The starting design was a nanobody of 120 residues that had no well-defined predicted position on its target, the sulfurtransferase complex subunit TusC from Gammaproteobacteria. All structures and binding effects described here were computed, and experiments would be needed to confirm them.

The target sequence was: MNKPLFIQHRAPYQGYGALETLDALLVAAAFGQNPSVLFQGDGVWQLLPSQEAQLMGRTSVVAQLVALPLYDVDDIYVYEESLTARGLDVAQLALPVTRLKREEMAAFIAQHTPIIRF

The starting nanobody sequence was: QVQLVESGGALVQPGGSLRLSCAASGRSISDFNMRWYRQAPGKEREWVAYIPWKLGDTLYEDSVKGRFTISRDDARNTVYLQMNSLKPEDTAVYYCAAVHVSNNGKETYWGQGTQVTVSS

This is the structural model for those sequences.
Amino acid sequence: MNKPLFIQHRAPYQGYGALETLDALLVAAAFGQNPSVLFQGDGVWQLLPSQEAQLMGRTSVVAQLVALPLYDVDDIYVYEESLTARGLDVAQLALPVTRLKREEMAAFIAQHTPIIRF
Amino acid sequence: QVQLVESGGALVQPGGSLRLSCAASGRSISDFNMRWYRQAPGKEREWVAYIPWKLGDTLYEDSVKGRFTISRDDARNTVYLQMNSLKPEDTAVYYCAAVHVSNNGKETYWGQGTQVTVSS
Repeated sequence: MNKPLFIQHRAPYQGYGALETLDALLVAAAFGQNPSVLFQGDGVWQLLPSQEAQLMGRTSVVAQLVALPLYDVDDIYVYEESLTARGLDVAQLALPVTRLKREEMAAFIAQHTPIIRF
Repeated sequence: QVQLVESGGALVQPGGSLRLSCAASGRSISDFNMRWYRQAPGKEREWVAYIPWKLGDTLYEDSVKGRFTISRDDARNTVYLQMNSLKPEDTAVYYCAAVHVSNNGKETYWGQGTQVTVSS
């Protein structure tokens, strides 16, 4: 059975890529595909708490991400070097994630098909 | 490798309150996401409440928001569900679930359930 991997690599609120990837992830989860999501590159910024969307009365990207457990999406991963390159620590993130080290990335990605990134 | 035992279920009148406990053994739940589910007779199991293993938002099904509160005490290896303003439609077997995710995948453990009955 295929296990899709969704890659979040774009910063929040810059275009629609983060929301489009999230929508596709939720559709895959709704069809029982047990998807994984990996945050890397600028996608790691999506995992920080945000006050600005809350002040504007809009649902933030991170608010939708923290709701992923409601859809039984627990396979939530972050590339550790993307955090350290940006001066971030996993303790600053708004939701629990599993860290992947550089040496683990190739094997992790190889466990998934298809690979989806917008 | 983790055993979960729910307790605190009882017969209670509408408007009443109960506190459910989910005691874990075998392993610390400090790195587990914890959930409560419920299943009414003849219905599918539904998600009720969620609490992550670290700081983050608790989440609730819409029908219980403002009435139910999930909490955890990692030192006692226990998760709680405080249920206030109980209604007959809250009648169900309540189950605790513990979820751990690693680079090797997801593991989910379930308790046996505790019966909550809300009726006059």

Residues are numbered sequentially along each chain, without an antibody numbering scheme. Each candidate was compared with the parent sequence, meaning the best design up to that point.

The first candidate changed binder Arg35 to Ile in CDR1, the first of the nanobody's recognition loops. The arginine had no assignable partner on the target. This change was expected to reduce affinity. A long, charged side chain had become a branched hydrocarbon, but the complex remained too uncertain for contacts to explain the loss.

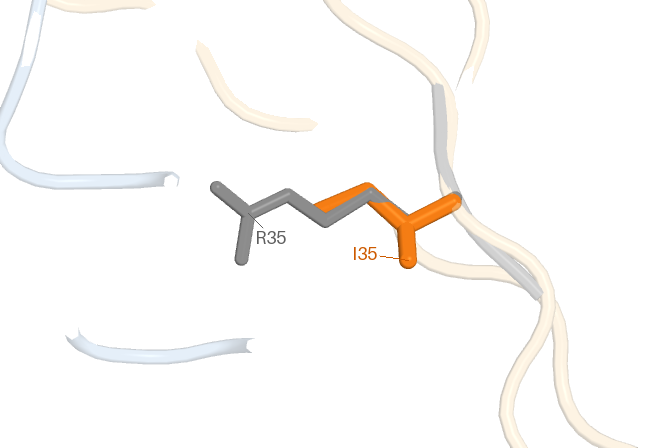
Arg35 to Ile, with the old binder laid onto the new pose, the old side chain gray and the new one orange; target residues, blue in other close-ups, are too distant to be drawn. Dashes in these pictures mark polar contacts in a single prediction; the text follows the consensus of the predictions, so the two can differ.

In the binder's CDR3, Val101 to Asn put a polar amide in place of a small hydrophobic side chain whose contacts were unknown. Affinity was expected to fall. The nanobody still lacked a reliable placement, leaving the cause open.

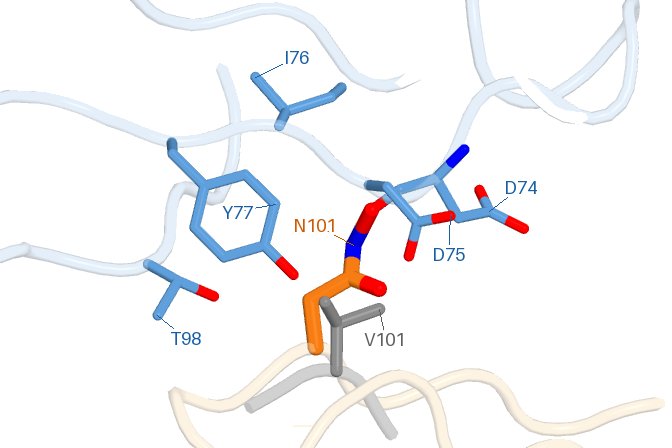
Val101 to Asn, with target Asp74, Asp75, Ile76, Tyr77 and Thr98.

Farther along CDR3, Lys106 to Asn shortened a side chain with no established partner and removed its positive charge. The expected effect was reduced affinity. Charge may have mattered, although there was no dependable interface to support that inference.

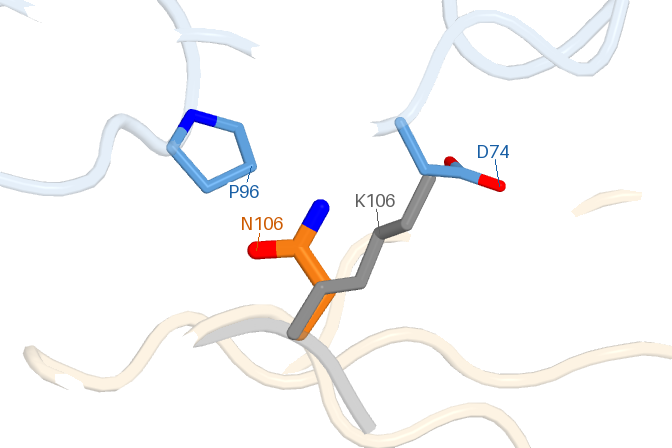
Lys106 to Asn, with the old binder laid onto the new pose, beside target Asp74 and Pro96.

Another candidate changed binder Arg35 to Asn, retaining polarity at a position whose contacts were undefined. It too was expected to reduce affinity, and no clear binding mode emerged. Together with the isoleucine result, this suggested that arginine's length or charge was useful.

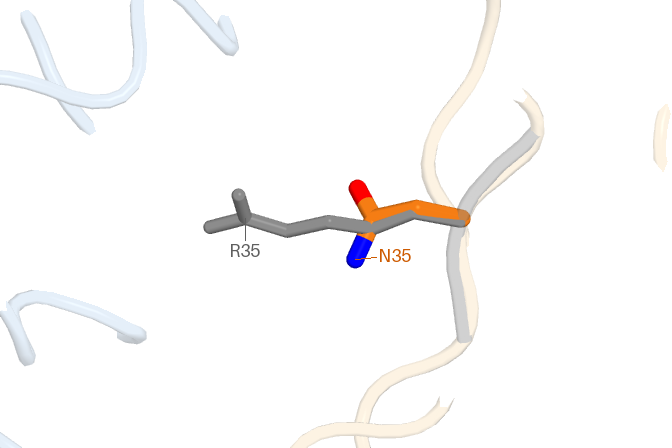
Arg35 to Asn, with the old binder laid onto the new pose and no target residue near enough to draw.

In the binder's CDR2, Tyr50 to Ile removed an aromatic ring and its hydroxyl, neither of which could be located against the target. A reduction in affinity was predicted. Hydrophobic character alone apparently did not replace tyrosine, though the complex stayed unresolved.

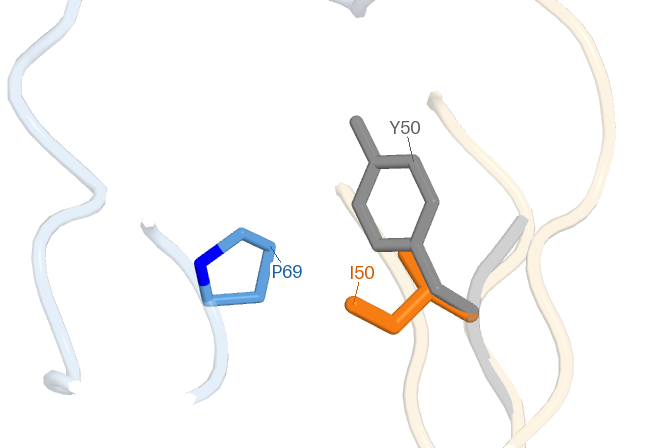
Tyr50 to Ile, with the old binder superimposed on the new pose, near target Pro69.

Binder Arg35 to Tyr exchanged the arginine, still without a known partner, for a large neutral residue able to form hydrogen bonds. The candidate was expected to have lower affinity, and its placement was uncertain. Aliphatic, amide and aromatic replacements had all fared worse, consistent with a need for positive charge here.

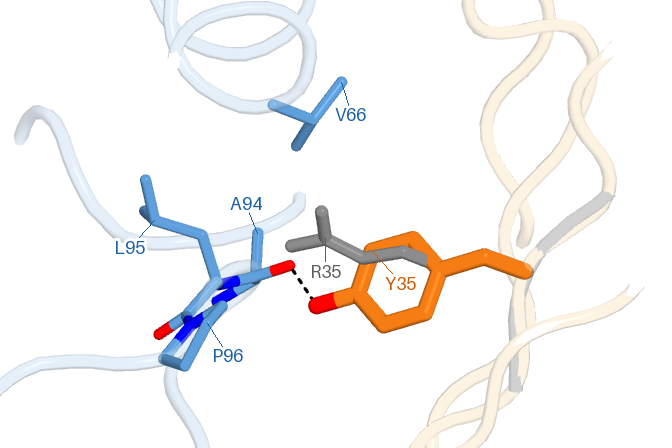
Arg35 to Tyr, with the old binder laid onto the new pose, alongside target Val66, Ala94, Leu95 and Pro96.

Ser102 to Trp introduced a bulky indole into the binder's CDR3, where the serine had no identifiable contact. This was expected to reduce affinity. The added surface brought no convincing fit, and no particular interaction could be blamed.

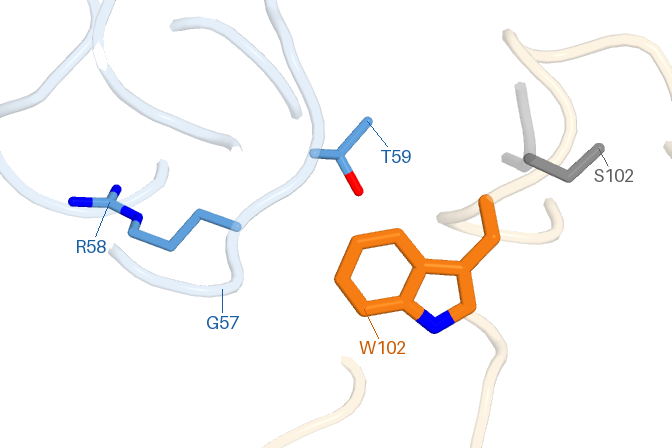
Ser102 to Trp, with the old binder superimposed on the new pose, near target Gly57, Arg58 and Thr59.

With Lys106 to Glu, the binder's charge was reversed at a site whose partners remained unknown. Reduced affinity was again expected, without a settled orientation. Both this change and the earlier asparagine removed a positive charge, a plausible common cause.

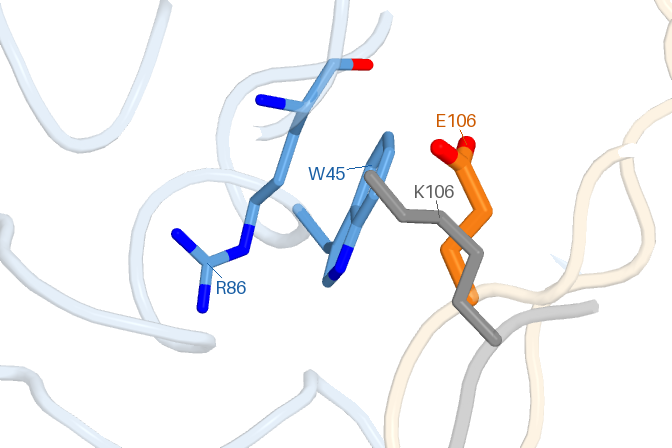
Lys106 to Glu, with the old binder laid onto the new pose, beside target Trp45 and Arg86.

Binder Tyr50 to Val replaced the ring, which had no assigned contact, with a branched side chain smaller than isoleucine. The change was expected to lower affinity. No trustworthy contacts appeared, but both replacements hinted that tyrosine's size or shape mattered.

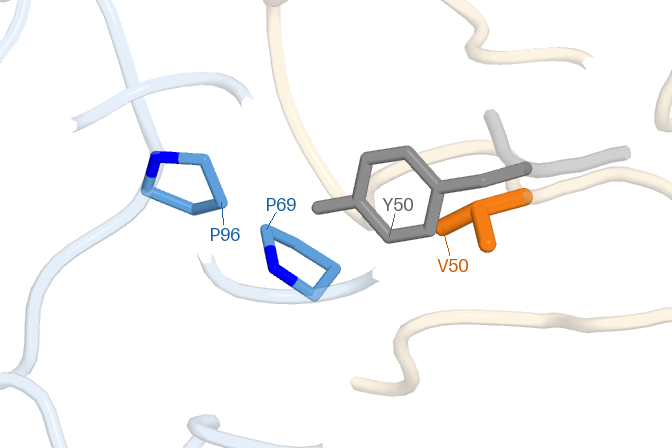
Tyr50 to Val, with target Pro69 and Pro96.

Val101 to Arg placed a long cation in the binder's CDR3, where valine's surroundings were still undefined. The prediction was for reduced affinity, and the binding mode remained unclear. As with asparagine, a polar side chain may have been a poor substitute for a compact hydrocarbon.

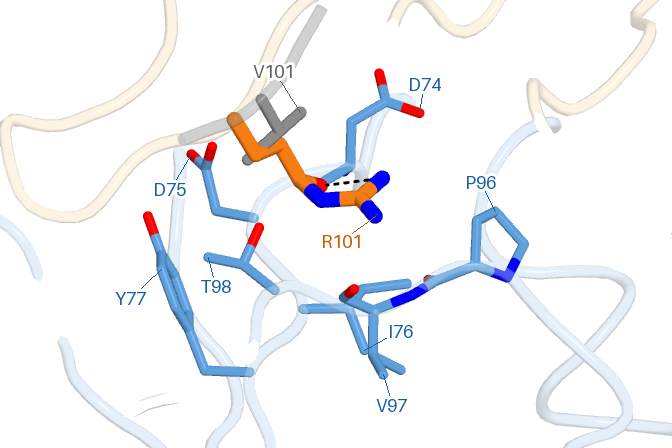
Val101 to Arg, with target residues including Asp74, Asp75, Tyr77 and Thr98.

Pro52 to Tyr exchanged a rigid residue in the binder's CDR2, with no known target contact, for an aromatic one. Affinity was expected to decrease. Proline may have helped shape the loop, but the uncertain complex offered no direct explanation, and the starting design remained the parent sequence.

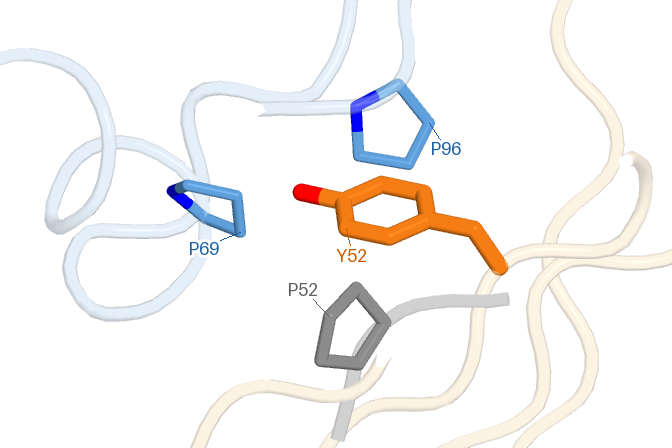
Pro52 to Tyr, with target Pro69 and Pro96.

Nearby in CDR2, Gly56 to Arg added a long, charged side chain where the binder had neither a side chain nor a defined contact. This change was expected to enhance affinity, and the nanobody now adopted a credible position. Arg56 formed hydrogen bonds to the backbone of target Val90, Ala91 and Leu93 and lay against Leu95. Here a target helix gave way to a loop, an arrangement that often leaves carbonyl oxygens free to accept hydrogen bonds. Arginine probably supplied both the reach and the donors to use them. The candidate became the parent sequence.

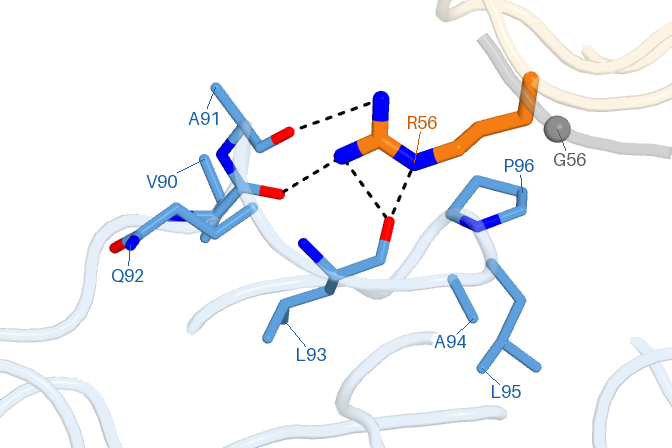
Gly56 to Arg, with the target segment from Val90 to Pro96.

Asn103 to Pro altered a binder CDR3 residue that had been hydrogen bonded to target Glu104. Enhanced affinity was expected, and the change was carried forward with Arg56. Proline rested against target Leu100 and Glu104, while its backbone formed a hydrogen bond with Gln111. Elsewhere, binder Arg56 lost its packing against target Leu95. The ring's nonpolar surface, perhaps helped by a stiffer loop, seemed to outweigh the interactions given up.

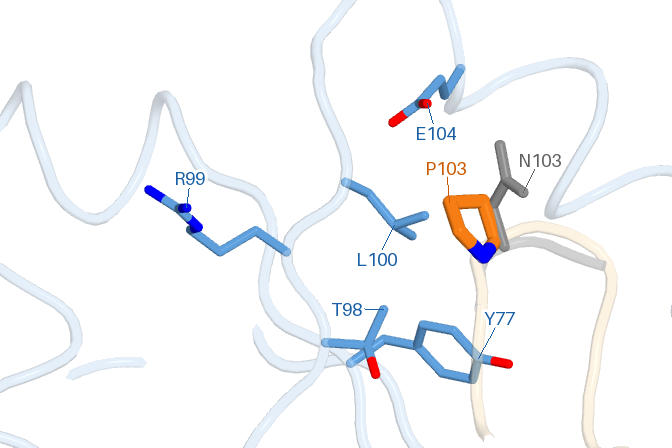
Asn103 to Pro, with target Tyr77, Thr98, Arg99, Leu100 and Glu104.

The same loop received another ring in Val101 to Pro. In the parent sequence, this valine sat against target Asp74 and Tyr77 and used its backbone to hydrogen bond with Thr98. The change was expected to reduce affinity greatly, and the nanobody could no longer be placed with confidence. Proline lacks an amide hydrogen and restricts backbone angles, so it may have disrupted the bond to Thr98 or the shape that supported it. The benefit of proline evidently depended on its exact position.

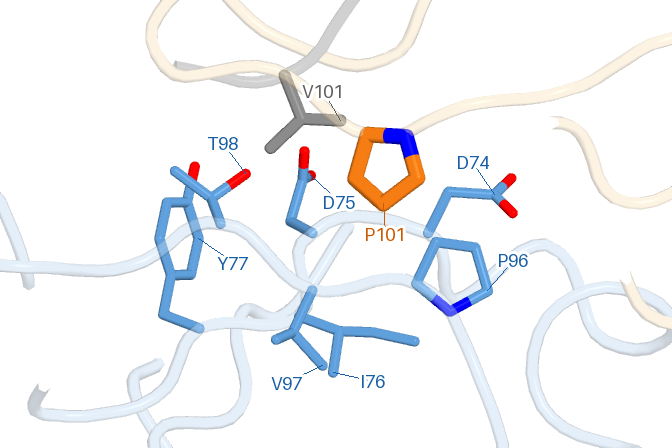
Val101 to Pro, with target Asp74 through Tyr77 and Pro96 through Thr98.

Binder Tyr50 to Leu replaced an aromatic ring that now lay against target Pro69. A large reduction in affinity was expected. Leucine still touched Pro69, but binder Leu59 lost its contact with that residue, and a new contact between binder Pro103 and target Thr98 did not compensate. Aromatic faces often pair well with proline rings. Since isoleucine and valine had also fared worse in the starting background, the flat ring probably offered a fit that aliphatic side chains could not reproduce.

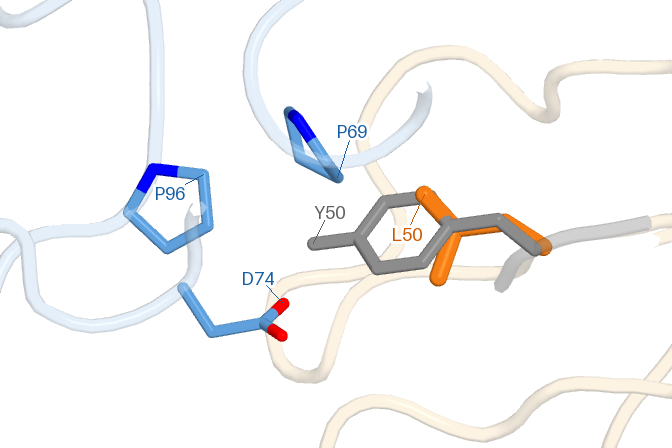
Tyr50 to Leu, with target Pro69, Asp74 and Pro96.

Val101 to Ile added a single methylene group to the binder residue that contacted target Asp74, Tyr77 and Thr98. Affinity was expected to drop sharply. Isoleucine preserved the backbone hydrogen bond and extended its packing to target Asp75 and Thr98, but binder Lys106 lost a hydrogen bond to the backbone of target Asp72. The extra bulk may have displaced the loop, although the contacts only partly explained so large a penalty. With asparagine, arginine and proline also disfavored, this site appeared closely matched to valine.

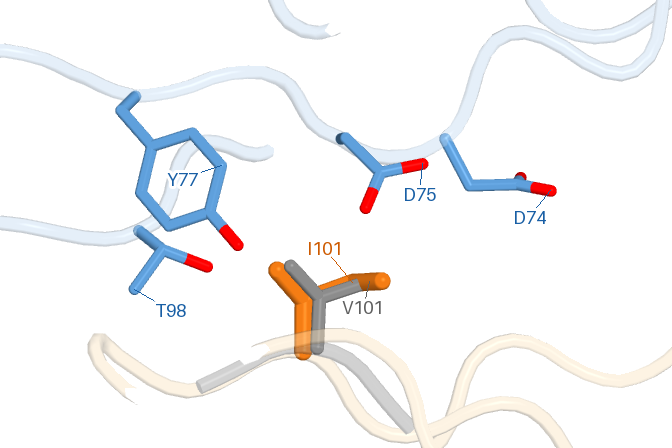
Val101 to Ile, with target Asp74, Asp75, Tyr77 and Thr98.

Back in the binder's CDR2, Lys54 to Asn shortened and neutralized a residue that made no persistent contact with the target. The candidate was expected to have enhanced affinity. Asn54 formed a hydrogen bond to the backbone of target Leu95 and settled against Pro96, which also gained a contact with binder Asn33. A salt bridge between binder Lys106 and target Asp75 was lost. The short amide probably suited the nearby loop backbone better than a long, mobile lysine did. This change joined Arg56 and Pro103 in the parent sequence.

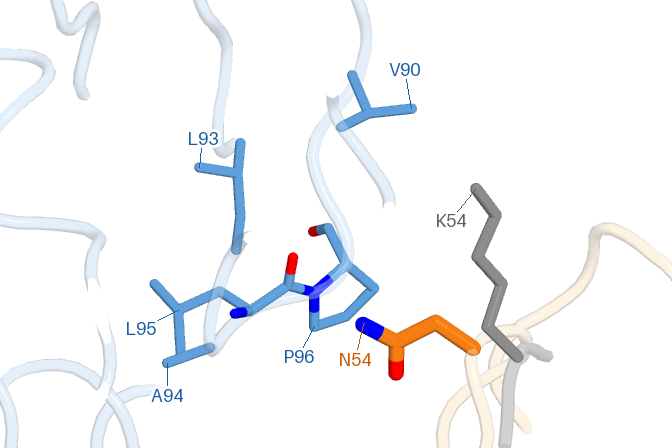
Lys54 to Asn, with target Val90, Leu93, Ala94, Leu95 and Pro96.

Leu59 to Trp enlarged a binder CDR2 side chain that nestled against Pro69 and Leu70 in a target helix. This was expected to reduce affinity. Tryptophan gave up those contacts and only grazed target Val66, while binder Asn54 lost its hydrogen bond to target Leu95. The indole was probably too large for the space that leucine had occupied, and the change was not retained.

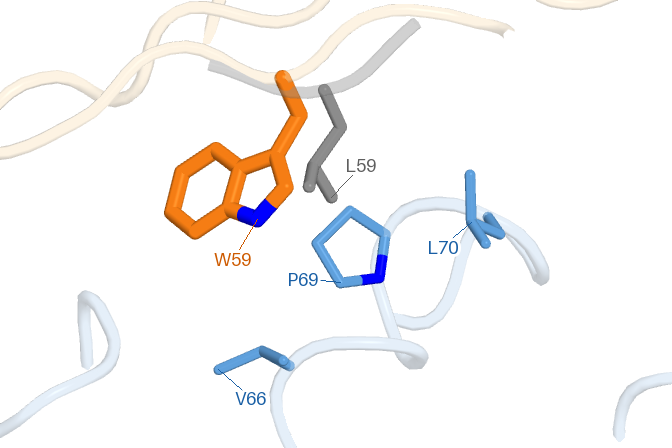
Leu59 to Trp, with target Val66, Pro69 and Leu70.

Binder Arg56 to Lys exchanged one positive side chain for another. The arginine had been hydrogen bonded to the backbone of target Ala91 and Leu93 and had touched Ala94. Affinity was expected to remain essentially unchanged. Lysine kept only the bond to Ala91, and the packing of binder Asn33 against target Pro96 and of binder Arg35 against target Pro69 also disappeared. These losses were not reflected in the outcome, suggesting that a long, positive donor reaching the backbone was sufficient. The parent sequence kept its arginine.

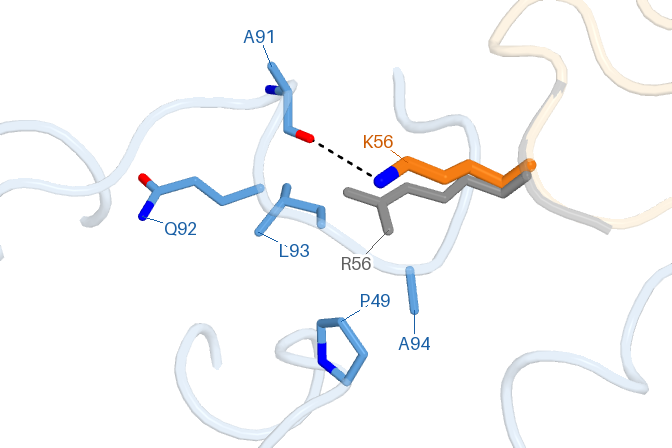
Arg56 to Lys, with target Pro49, Ala91, Gln92, Leu93 and Ala94.

The best design overall combined Gly56 to Arg, Asn103 to Pro and Lys54 to Asn. Together these changes were expected to enhance affinity greatly over the starting design, and the interface was predicted with moderate confidence.

Its sequence was: QVQLVESGGALVQPGGSLRLSCAASGRSISDFNMRWYRQAPGKEREWVAYIPWNLRDTLYEDSVKGRFTISRDDARNTVYLQMNSLKPEDTAVYYCAAVHVSPNGKETYWGQGTQVTVSS

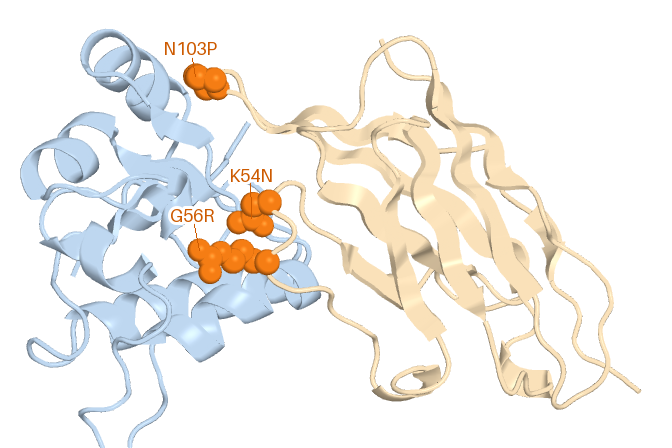
The whole final complex, with the target pale blue, the binder pale orange and the side chains that differ from the start shown as orange spheres.

The predictions favored a binder that met each part of this TusC surface with a different chemistry. Along target Ala91 to Pro96, they favored side chains that could hydrogen bond to the backbone: a long, positive arginine or lysine at binder position 56 and a short asparagine at 54. Binder Asn33, Pro52, Trp53 and Asn54 gathered around target Pro96. On the helix bearing target Pro69 and Leu70, the preference was for an aromatic tyrosine at binder position 50 and a moderately sized leucine at 59, with framework Trp47 also contacting Leu70.

The acidic target loop was best matched by positive charge. In the final model, binder Arg35 formed salt bridges with target Asp72 and Asp74, binder Lys106 paired with Asp74, and framework Tyr37 hydrogen bonded to Asp72. Those salt bridges offered a likely reason, in hindsight, for the poor showing of replacements at 35 and 106. In CDR3, the predictions favored a compact valine at 101, against target Asp74 and Tyr77 with its backbone bonded to Thr98, and a proline at 103, against target Leu100 and Glu104.

The predictions disfavored removing the binder's positive charge at 35 or 106, trading the ring at 50 for an aliphatic side chain, and placing bulky aromatics at 52, 59 or 102, although several of these changes were tried only before the complex was well defined. Position 101 accepted none of the replacements tried, and even a slightly larger side chain that touched more of the target was expected to reduce affinity severely.